Biochemist: A tryptophan beside a tyrosine marks this site on a bacterial protein containing an RNA polymerase sigma factor 70 region 4 type 2 domain.

The target is: MLAAKEQAFIDLHNQHSARVYRYIACRINDRHRAEELAADVFRIVWEKQPAEPPGIGWLLATARNLLGNEYRGRRRRQELVDRLKEEARSQVPGPDTDERTAVADVLVKLREQDREVLMLSYWDDLTTAELAQTLGCSSSAAAVRLHRARRAFSKAAPAHLMTERKD

The starting 87-residue minibinder is: MRPRNLFEQAEALALEIVREALRKNSPSSFFRAKEFVSRFIRFKYRLLEDIFGSPYSSERYRELMRAIRESKNVEELLELFEEFIRR

The predicted pose of the binder on its target:
């Protein structure tokens, strides 16, 4: 019935909208656009009319696809701008501040794929099954990736992180 | 200036959300700010606990999360978050 489908959609949106927005907003430096893309995720759910409400893993996989489309469009615009740019440039590498936490320092050292898996699991609060669905891989592959990422973090971490709080 | 990694983007976003809540001073912007700050703190402590099993950090975590939940305005929330990210 239409009223029941409308209520189920409202419930789905209330349940997941903050997580979907948070995921997108961290991956695109344009918060207005992030709001639009988040709305598009839920518009796609409404249009597809699934028999069962999708879980967060499906929603984030959809968001990932929309982000891919967004970046392809931006890359084309950037290529036009790049043809007009000066080729000579200088870079000043290094951290922006000395006040970064010990956790932040370790995360900076990790490979991007390890950092991403930790963020999905602990920042986006995903189970291993939800991580697998978001990444488009098997649950066993997701578990292996998560184990590798945790191990990489542990190996990069200074000793004082392993045992106690500091003043 | 180098591009921000995903964690640094999350830090910057959380701070922007809190500062926007200060400007808007609305219940919905305050709720969103609380959620982002809480997620950032939870990320740090859950990651450390899961990897290292750090029992001392559990007490500090509970204190911080309580302070966040009980905060009455955006100014308190901003102070807690700015102090947290500098440690």
């Amino acid at each position: 019935m239409l009223a029941a489908k409308e209520q189920a959609f409202i419930d789905l949106h209330n349940q997941h909208s903050a997580r979907v927005y948070r995921y997108i907003a961290c991956r695109i430096n344009d918060r207005h656009r992030a709001e639009e893309l988040a709305a598009d995720v839920f518009r796609i759910v409404w249009e597809k009319q699934p028999a069962e409400p999708p879980g967060i893993g499906w929603l984030l996989a959809t968001a990932r696809n929309l982000l891919g489309n967004e970046y392809r469009g931006r890359r084309r615009r950037q290529e036009l701008v790049d043809r007009l740019k000066e080729e000579a440039r200088s870079q000043v590498p290094g951290p922006d501040t000395d006040e970064r936490t010990a956790v932040a320092d370790v995360l900076v050292k990790l490979r991007e794929q390890d950092r991403e898996v930790l963020m999905l699991s602990y920042w986006d609060d995903l189970t291993t099954a939800e991580l697998a669905q978001t990444l488009g891989c098997s649950s066993s592959a997701a578990a292996v990736r998560l184990h590798r990422a945790r191990r990489a973090f542990s190996k990069a971490a200074p000793a004082h992180l392993m045992t106690e709080r500091k003043d | 200036m180098r591009p921000r990694n995903l964690f640094e983007q999350a830090e910057a976003l959380a701070l922007e959300i809190v500062r926007e809540a200060l400007r808007k001073n609305s219940p919905s912007s305050f709720f969103r700010a609380k959620e982002f700050v809480s997620r950032f703190i939870r990320f740090k402590y859950r990651l450390l606990e899961d990897i290292f099993g750090s029992p001392y950090s559990s007490e500090r975590y509970r204190e911080l999360m309580r302070a966040i939940r009980e905060s009455k305005n955006v100014e308190e929330l901003l102070e807690l978050f700015e102090e947290f990210i500098r440690r």

Structural biologist: Every structure and outcome here is computed from a model of the interface, not measured. Each step mutates the best binder so far, the parent sequence, and is compared with it.

Biochemist: Does asparagine in place of Phe7 raise, lower or preserve binding?

Structural biologist: It preserves predicted binding. In the binder's first helix, Phe7 lies against the target's Ala104, Leu107 and Met119. The smaller, polar asparagine keeps only Leu107, at no evident cost. A tie leaves the parent sequence unchanged.

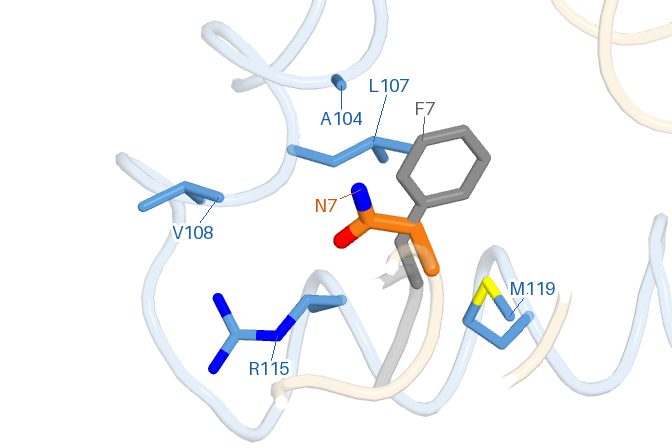
Asparagine (orange) in place of Phe7 (gray), with target Ala104, Leu107 and Met119 (blue). In every panel, a dashed line is a polar contact in that particular model; the discussion ignores those that don't recur across predictions.

Biochemist: Is lysine in place of Arg86 likely to hurt the interaction?

Structural biologist: No, it is expected to stay the same. This fourth-helix position loses its salt bridge to target Glu99 and only grazes Asp98, so the bridge seems dispensable.

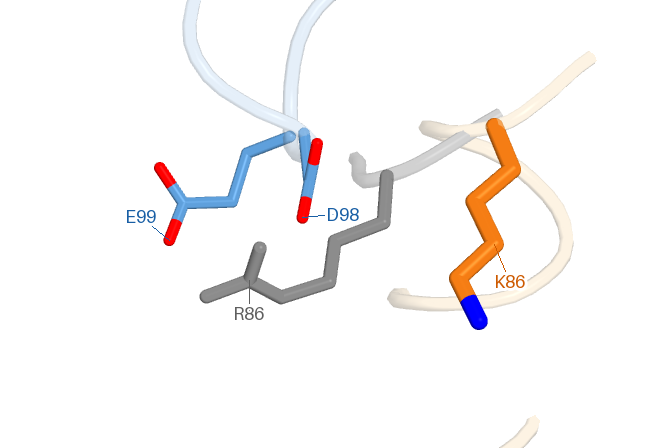
Lysine in place of Arg86, with target Asp98 and Glu99.

Biochemist: With phenylalanine in place of Leu13 and asparagine in place of Leu48, is binding more or less avid?

Structural biologist: Far less avid, by prediction. In the first helix, position 13 trades target Cys26 for Tyr21. In the second, Leu48 covers target Val103, Phe153 and Leu161, whereas asparagine just brushes Val103. Added bulk or lost hydrophobic contact could be responsible.

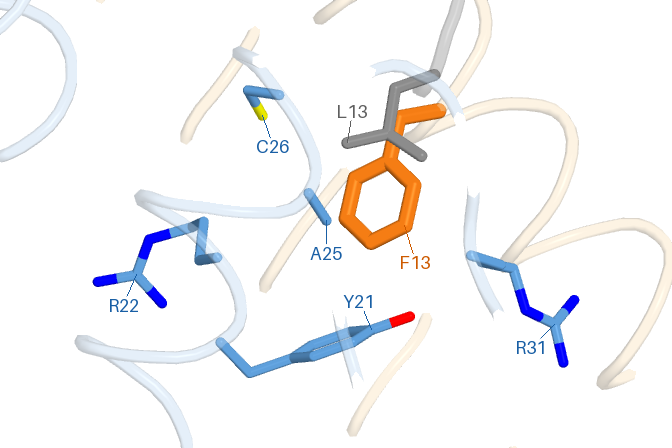
Phenylalanine in place of Leu13, with target Tyr21, Ala25 and Cys26.

Biochemist: What do lysine in place of Phe7 and threonine in place of Glu16 do to binding?

Structural biologist: They lower predicted binding sharply. Lysine retains only target Ala104, threonine loses a faint touch on Arg31, and binder Ala10 leaves target Trp123. A charge beside a hydrophobic patch may be costly, but neither mutation is isolated.

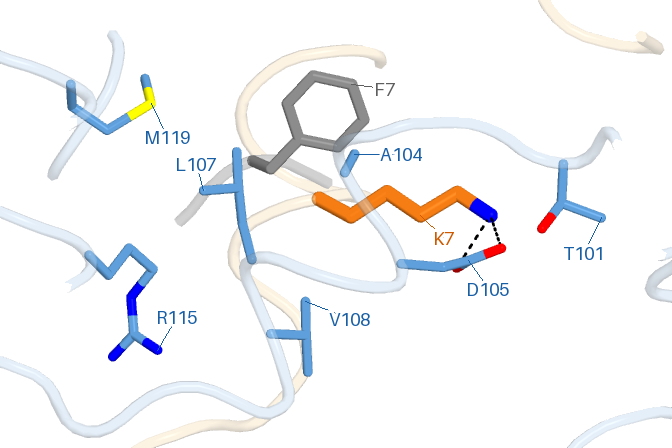
Lysine in place of Phe7, with target Ala104, Leu107 and Met119.

Biochemist: Would glutamate in place of Asn5 hurt?

Structural biologist: No, the modelled interaction holds about level. This loop position lets go of target Arg115, while binder Met1 and Arg4 find target Arg27 and Val108, perhaps compensating.

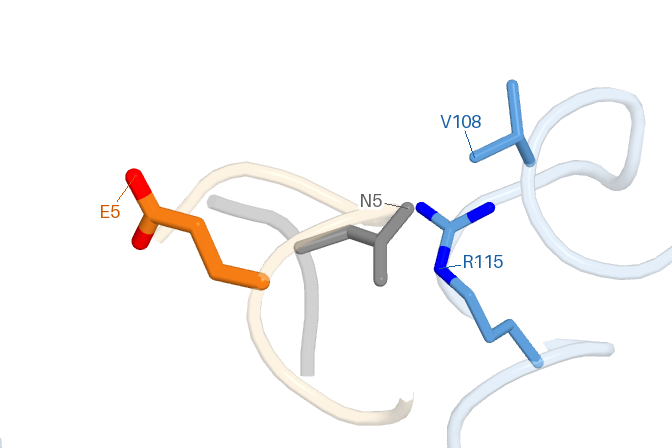
Glutamate in place of Asn5, with target Val108 and Arg115.

Biochemist: Does the variant with glutamine in place of Arg86 bind more or less avidly?

Structural biologist: About equally, in the prediction. Neutral glutamine gives up the bridge to target Glu99 and skims Thr97 and Arg100, so even the charge appears unnecessary.

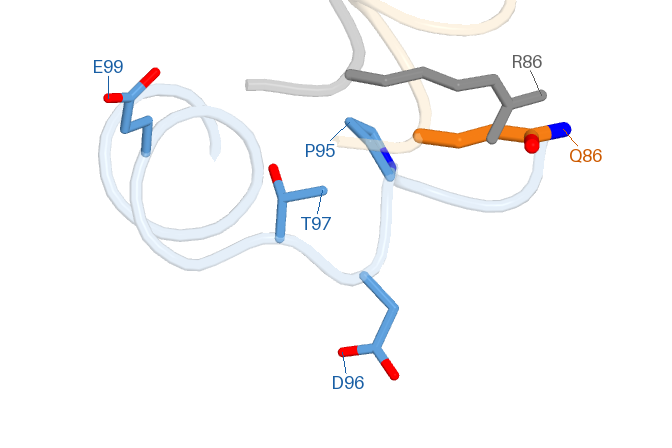
Glutamine in place of Arg86, with target Thr97 and Glu99.

Biochemist: Does tryptophan in place of Ile51 raise, lower or preserve binding?

Structural biologist: It preserves computed binding. Second-helix Ile51 meets target Arg150, Phe153 and Ser154. With tryptophan the binder repositions, and the ring keeps Phe153 while reaching a hydrophobic patch including Val103 and Leu161. Losses elsewhere may offset that gain.

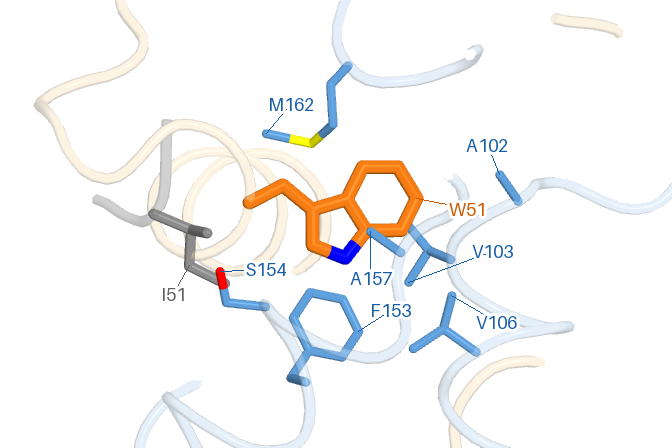
Tryptophan in place of Ile51, old binder overlaid on the new pose, with target Val103, Phe153 and Ser154.

Biochemist: Is methionine in place of Ile17 likely to hurt?

Structural biologist: No, it is predicted to help. First-helix Ile17 hardly reaches target Arg31, while the longer, flexible methionine rests against it. The binder also shifts, and its Asn5 hydrogen-bonds to the backbone of target Ala104, so the benefit may be partly indirect. This becomes the parent sequence.

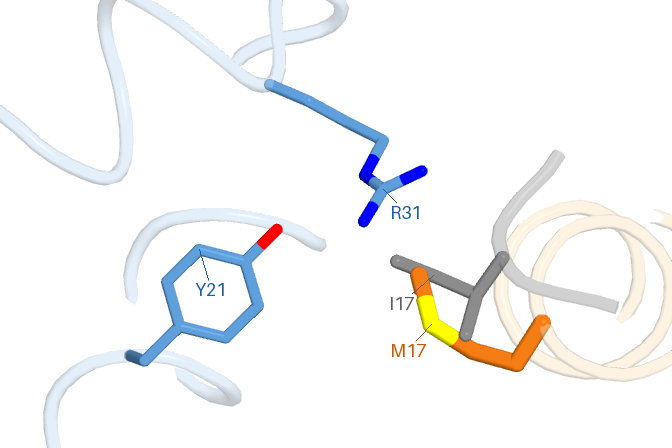
Methionine in place of Ile17, with target Tyr21 and Arg31.

Biochemist: With phenylalanine in place of Arg2 and isoleucine in place of Leu47, is binding more or less avid?

Structural biologist: More avid, as modelled, and the binder moves again. Loop position 2 exchanges a salt bridge to target Asp105 for packing against Arg27, Leu67 and Tyr71, plus a backbone hydrogen bond to Glu112. Second-helix position 47 keeps target Tyr122 and Phe153 but loses Leu118. The ring's new, largely hydrophobic seat is a plausible cause, though the mutations cannot be separated. Both carry forward.

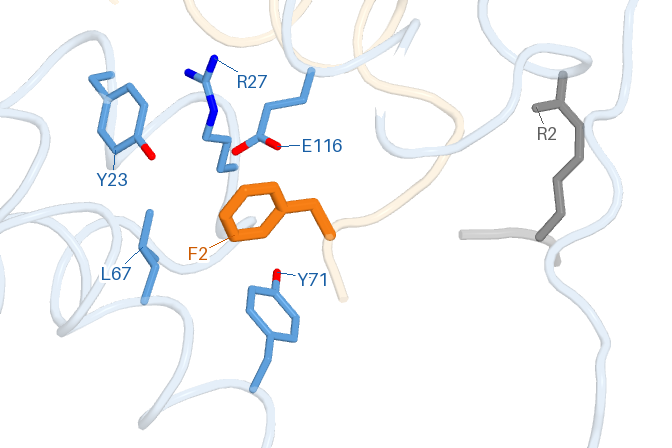
Phenylalanine in place of Arg2, old binder overlaid on the new pose, with target Arg27, Leu67 and Tyr71.

Biochemist: What does proline in place of Leu6 do to binding?

Structural biologist: It lowers predicted binding. At the start of the first helix, Leu6 spans target Cys26, Arg27, Arg115 and Met119. Proline keeps only the latter pair, and binder Phe2 loses target Arg27 and Leu67. Proline may be too short or rigid here.

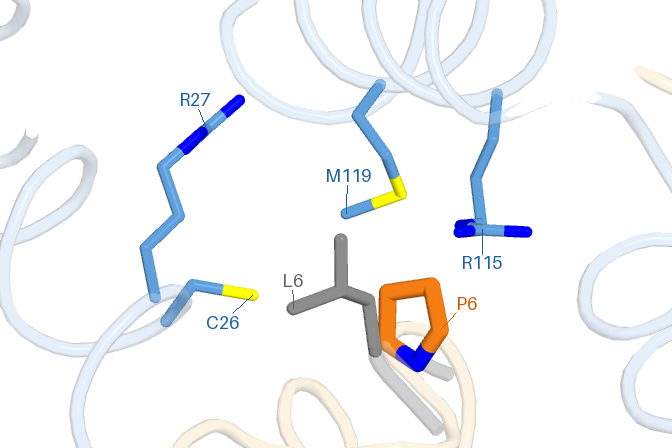
Proline in place of Leu6, with target Cys26, Arg27, Arg115 and Met119.

Biochemist: Would aspartate in place of Asn5 harm the interaction?

Structural biologist: No, little change is expected. Either loop residue merely grazes target Val108, consistent with the earlier tolerance of glutamate.

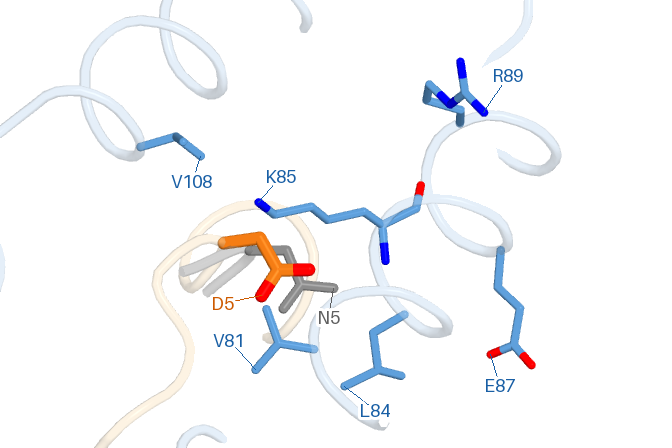
Aspartate in place of Asn5, with target Lys85, Arg89 and Val108.

Biochemist: With methionine in place of Leu13 and leucine in place of Arg46, is binding more or less avid?

Structural biologist: Less avid, by prediction. Methionine adds target Arg22 and Trp123 to Ala25 and Cys26. Second-helix position 46 stays on target Tyr122 but loses its salt bridge to Asp125. The contacts do not settle which mutation is costly.

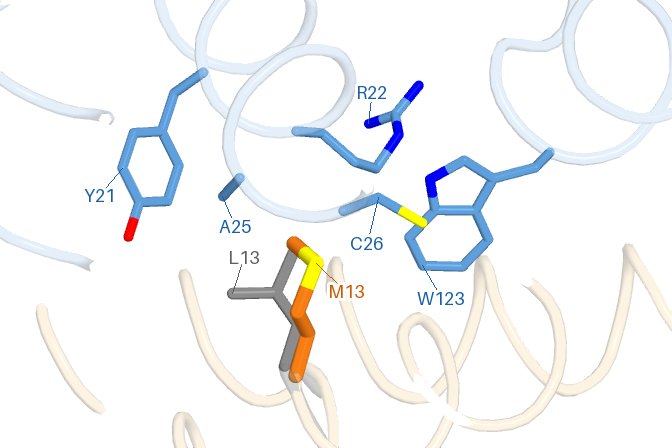
Methionine in place of Leu13, with target Arg22, Ala25, Cys26 and Trp123.

Biochemist: Does tryptophan in place of Leu13 raise, lower or preserve binding?

Structural biologist: It greatly lowers computed binding. The ring adds target Tyr21, Arg22 and Trp123, but binder Phe36 loses Tyr21. A bulky residue here probably crowds its neighbours, even while touching more of the target.

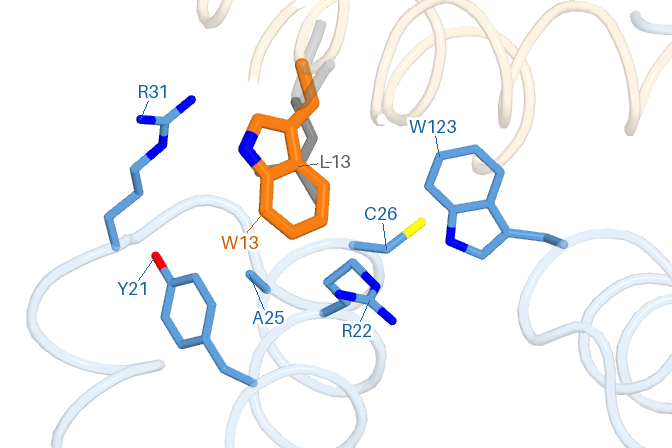
Tryptophan in place of Leu13, with target Tyr21, Arg22 and Trp123.

Biochemist: Is methionine in place of Arg46 likely to hurt?

Structural biologist: No, the predicted interaction stays about the same. Like leucine, methionine keeps target Tyr122 without the Asp125 bridge, so losing that bridge alone probably does not explain the earlier pair's decline.

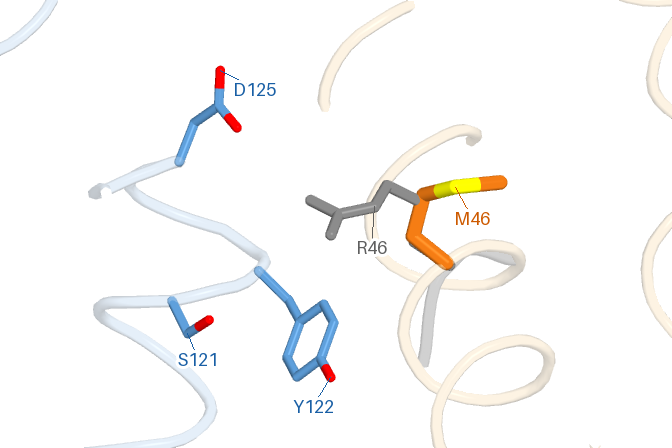
Methionine in place of Arg46, with target Tyr122 and Asp125.

Biochemist: With glutamate in place of Arg4 and proline in place of Leu6, is binding more or less avid?

Structural biologist: Less avid, as modelled. Loop position 4 loosens from target Arg115, and proline again gives up Cys26 and Arg27. Since proline is harmful alone, it may account for the decline.

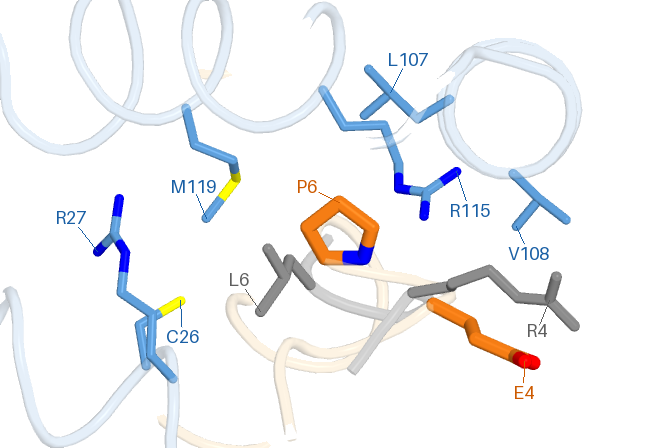
Glutamate and proline in place of Arg4 and Leu6, with target Cys26, Arg27 and Arg115.

Biochemist: What do arginine in place of Phe36 and lysine in place of Arg60 do to binding?

Structural biologist: They lower predicted binding. Second-helix Phe36 lies against target Tyr21 and Arg22, whereas arginine only brushes Trp123. Third-helix position 60 makes no lasting contact either way, so lost aromatic packing is the likelier cause, though unproven.

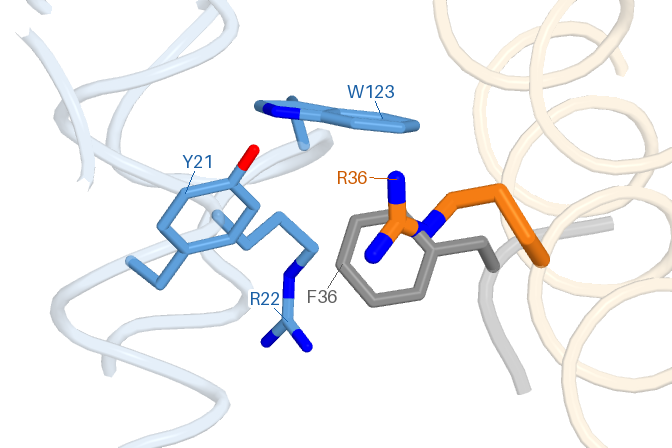
Arginine in place of Phe36, with target Tyr21, Arg22 and Trp123.

Biochemist: Would lysine in place of Arg4 and valine in place of Leu13 hurt?

Structural biologist: No, the interaction is expected to hold. Lysine stays against target Arg115, and valine keeps Ala25 while exchanging Cys26 for Trp123. Position 13 seems to accept a smaller side chain more readily than a larger one.

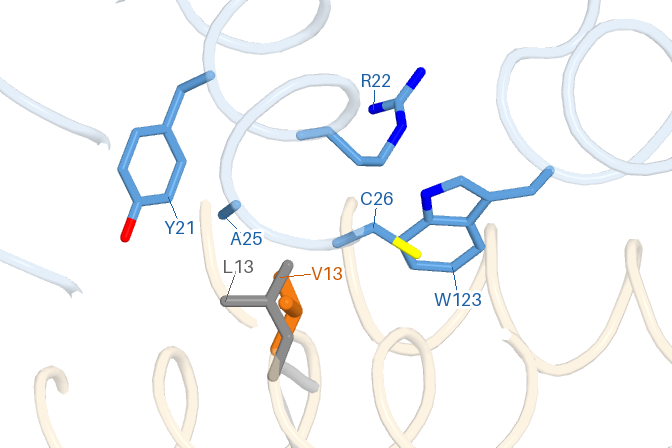
Valine in place of Leu13, with target Ala25, Cys26 and Trp123.

Biochemist: With aspartate in place of Glu16, is binding more or less avid?

Structural biologist: About equally avid, by prediction. In this parent sequence, first-helix Glu16 forms a salt bridge with target Arg31. The shorter aspartate loses it, perhaps harmlessly because binder Glu20 also pairs with that arginine.

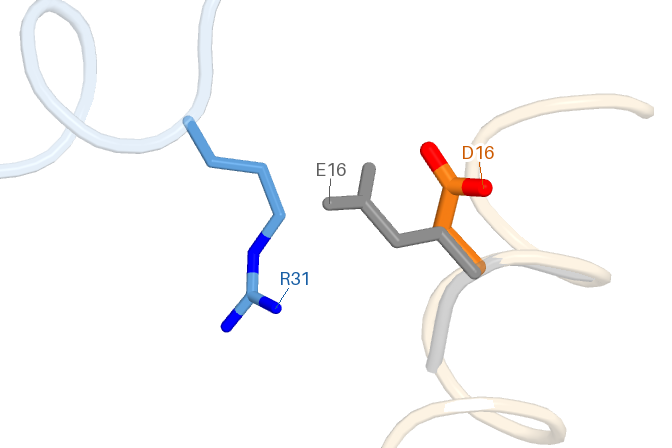
Aspartate in place of Glu16, with target Arg31.

Biochemist: Which design comes out best?

Structural biologist: The one with phenylalanine in place of Arg2, methionine in place of Ile17 and isoleucine in place of Leu47. Its predicted binding is far better than the starting design's, and its interface is modelled with confidence.

Its sequence is: MFPRNLFEQAEALALEMVREALRKNSPSSFFRAKEFVSRFIRFKYRILEDIFGSPYSSERYRELMRAIRESKNVEELLELFEEFIRR

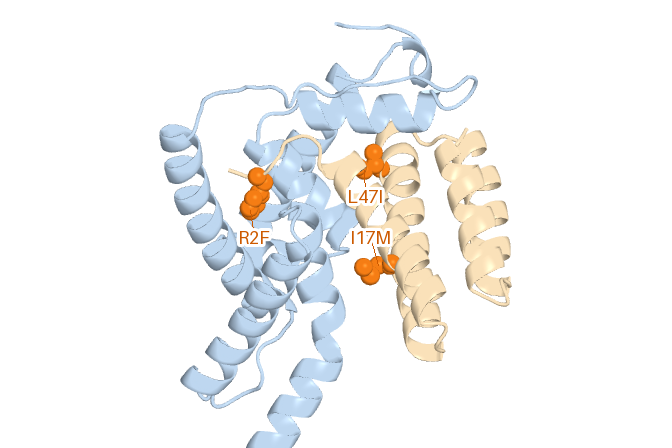
The final complex, target pale blue and binder pale orange, with mutated side chains as orange spheres.

Biochemist: What does this target want from a binder?

Structural biologist: The predictions favor a broad hydrophobic face. Binder Ala10, Phe40 and Phe43 meet target Trp123, though none is varied here, and binder Ile47, Ile51 and Phe52 gather around target Phe153. They also favor leucine at binder position 6, a modest aliphatic residue at 13, and methionine at 17, although its packing on target Arg31 is not evident in the final model. Paired mutations suggest, less firmly, aromatic rings at 2 and 36 and a hydrophobic residue at 48.

The salt bridges from binder positions 16, 46 and 86 each look dispensable. The predictions argue against proline at 6 and large rings at 13 and, more tentatively, against positive charge at 7 or 36 and a polar residue at 48.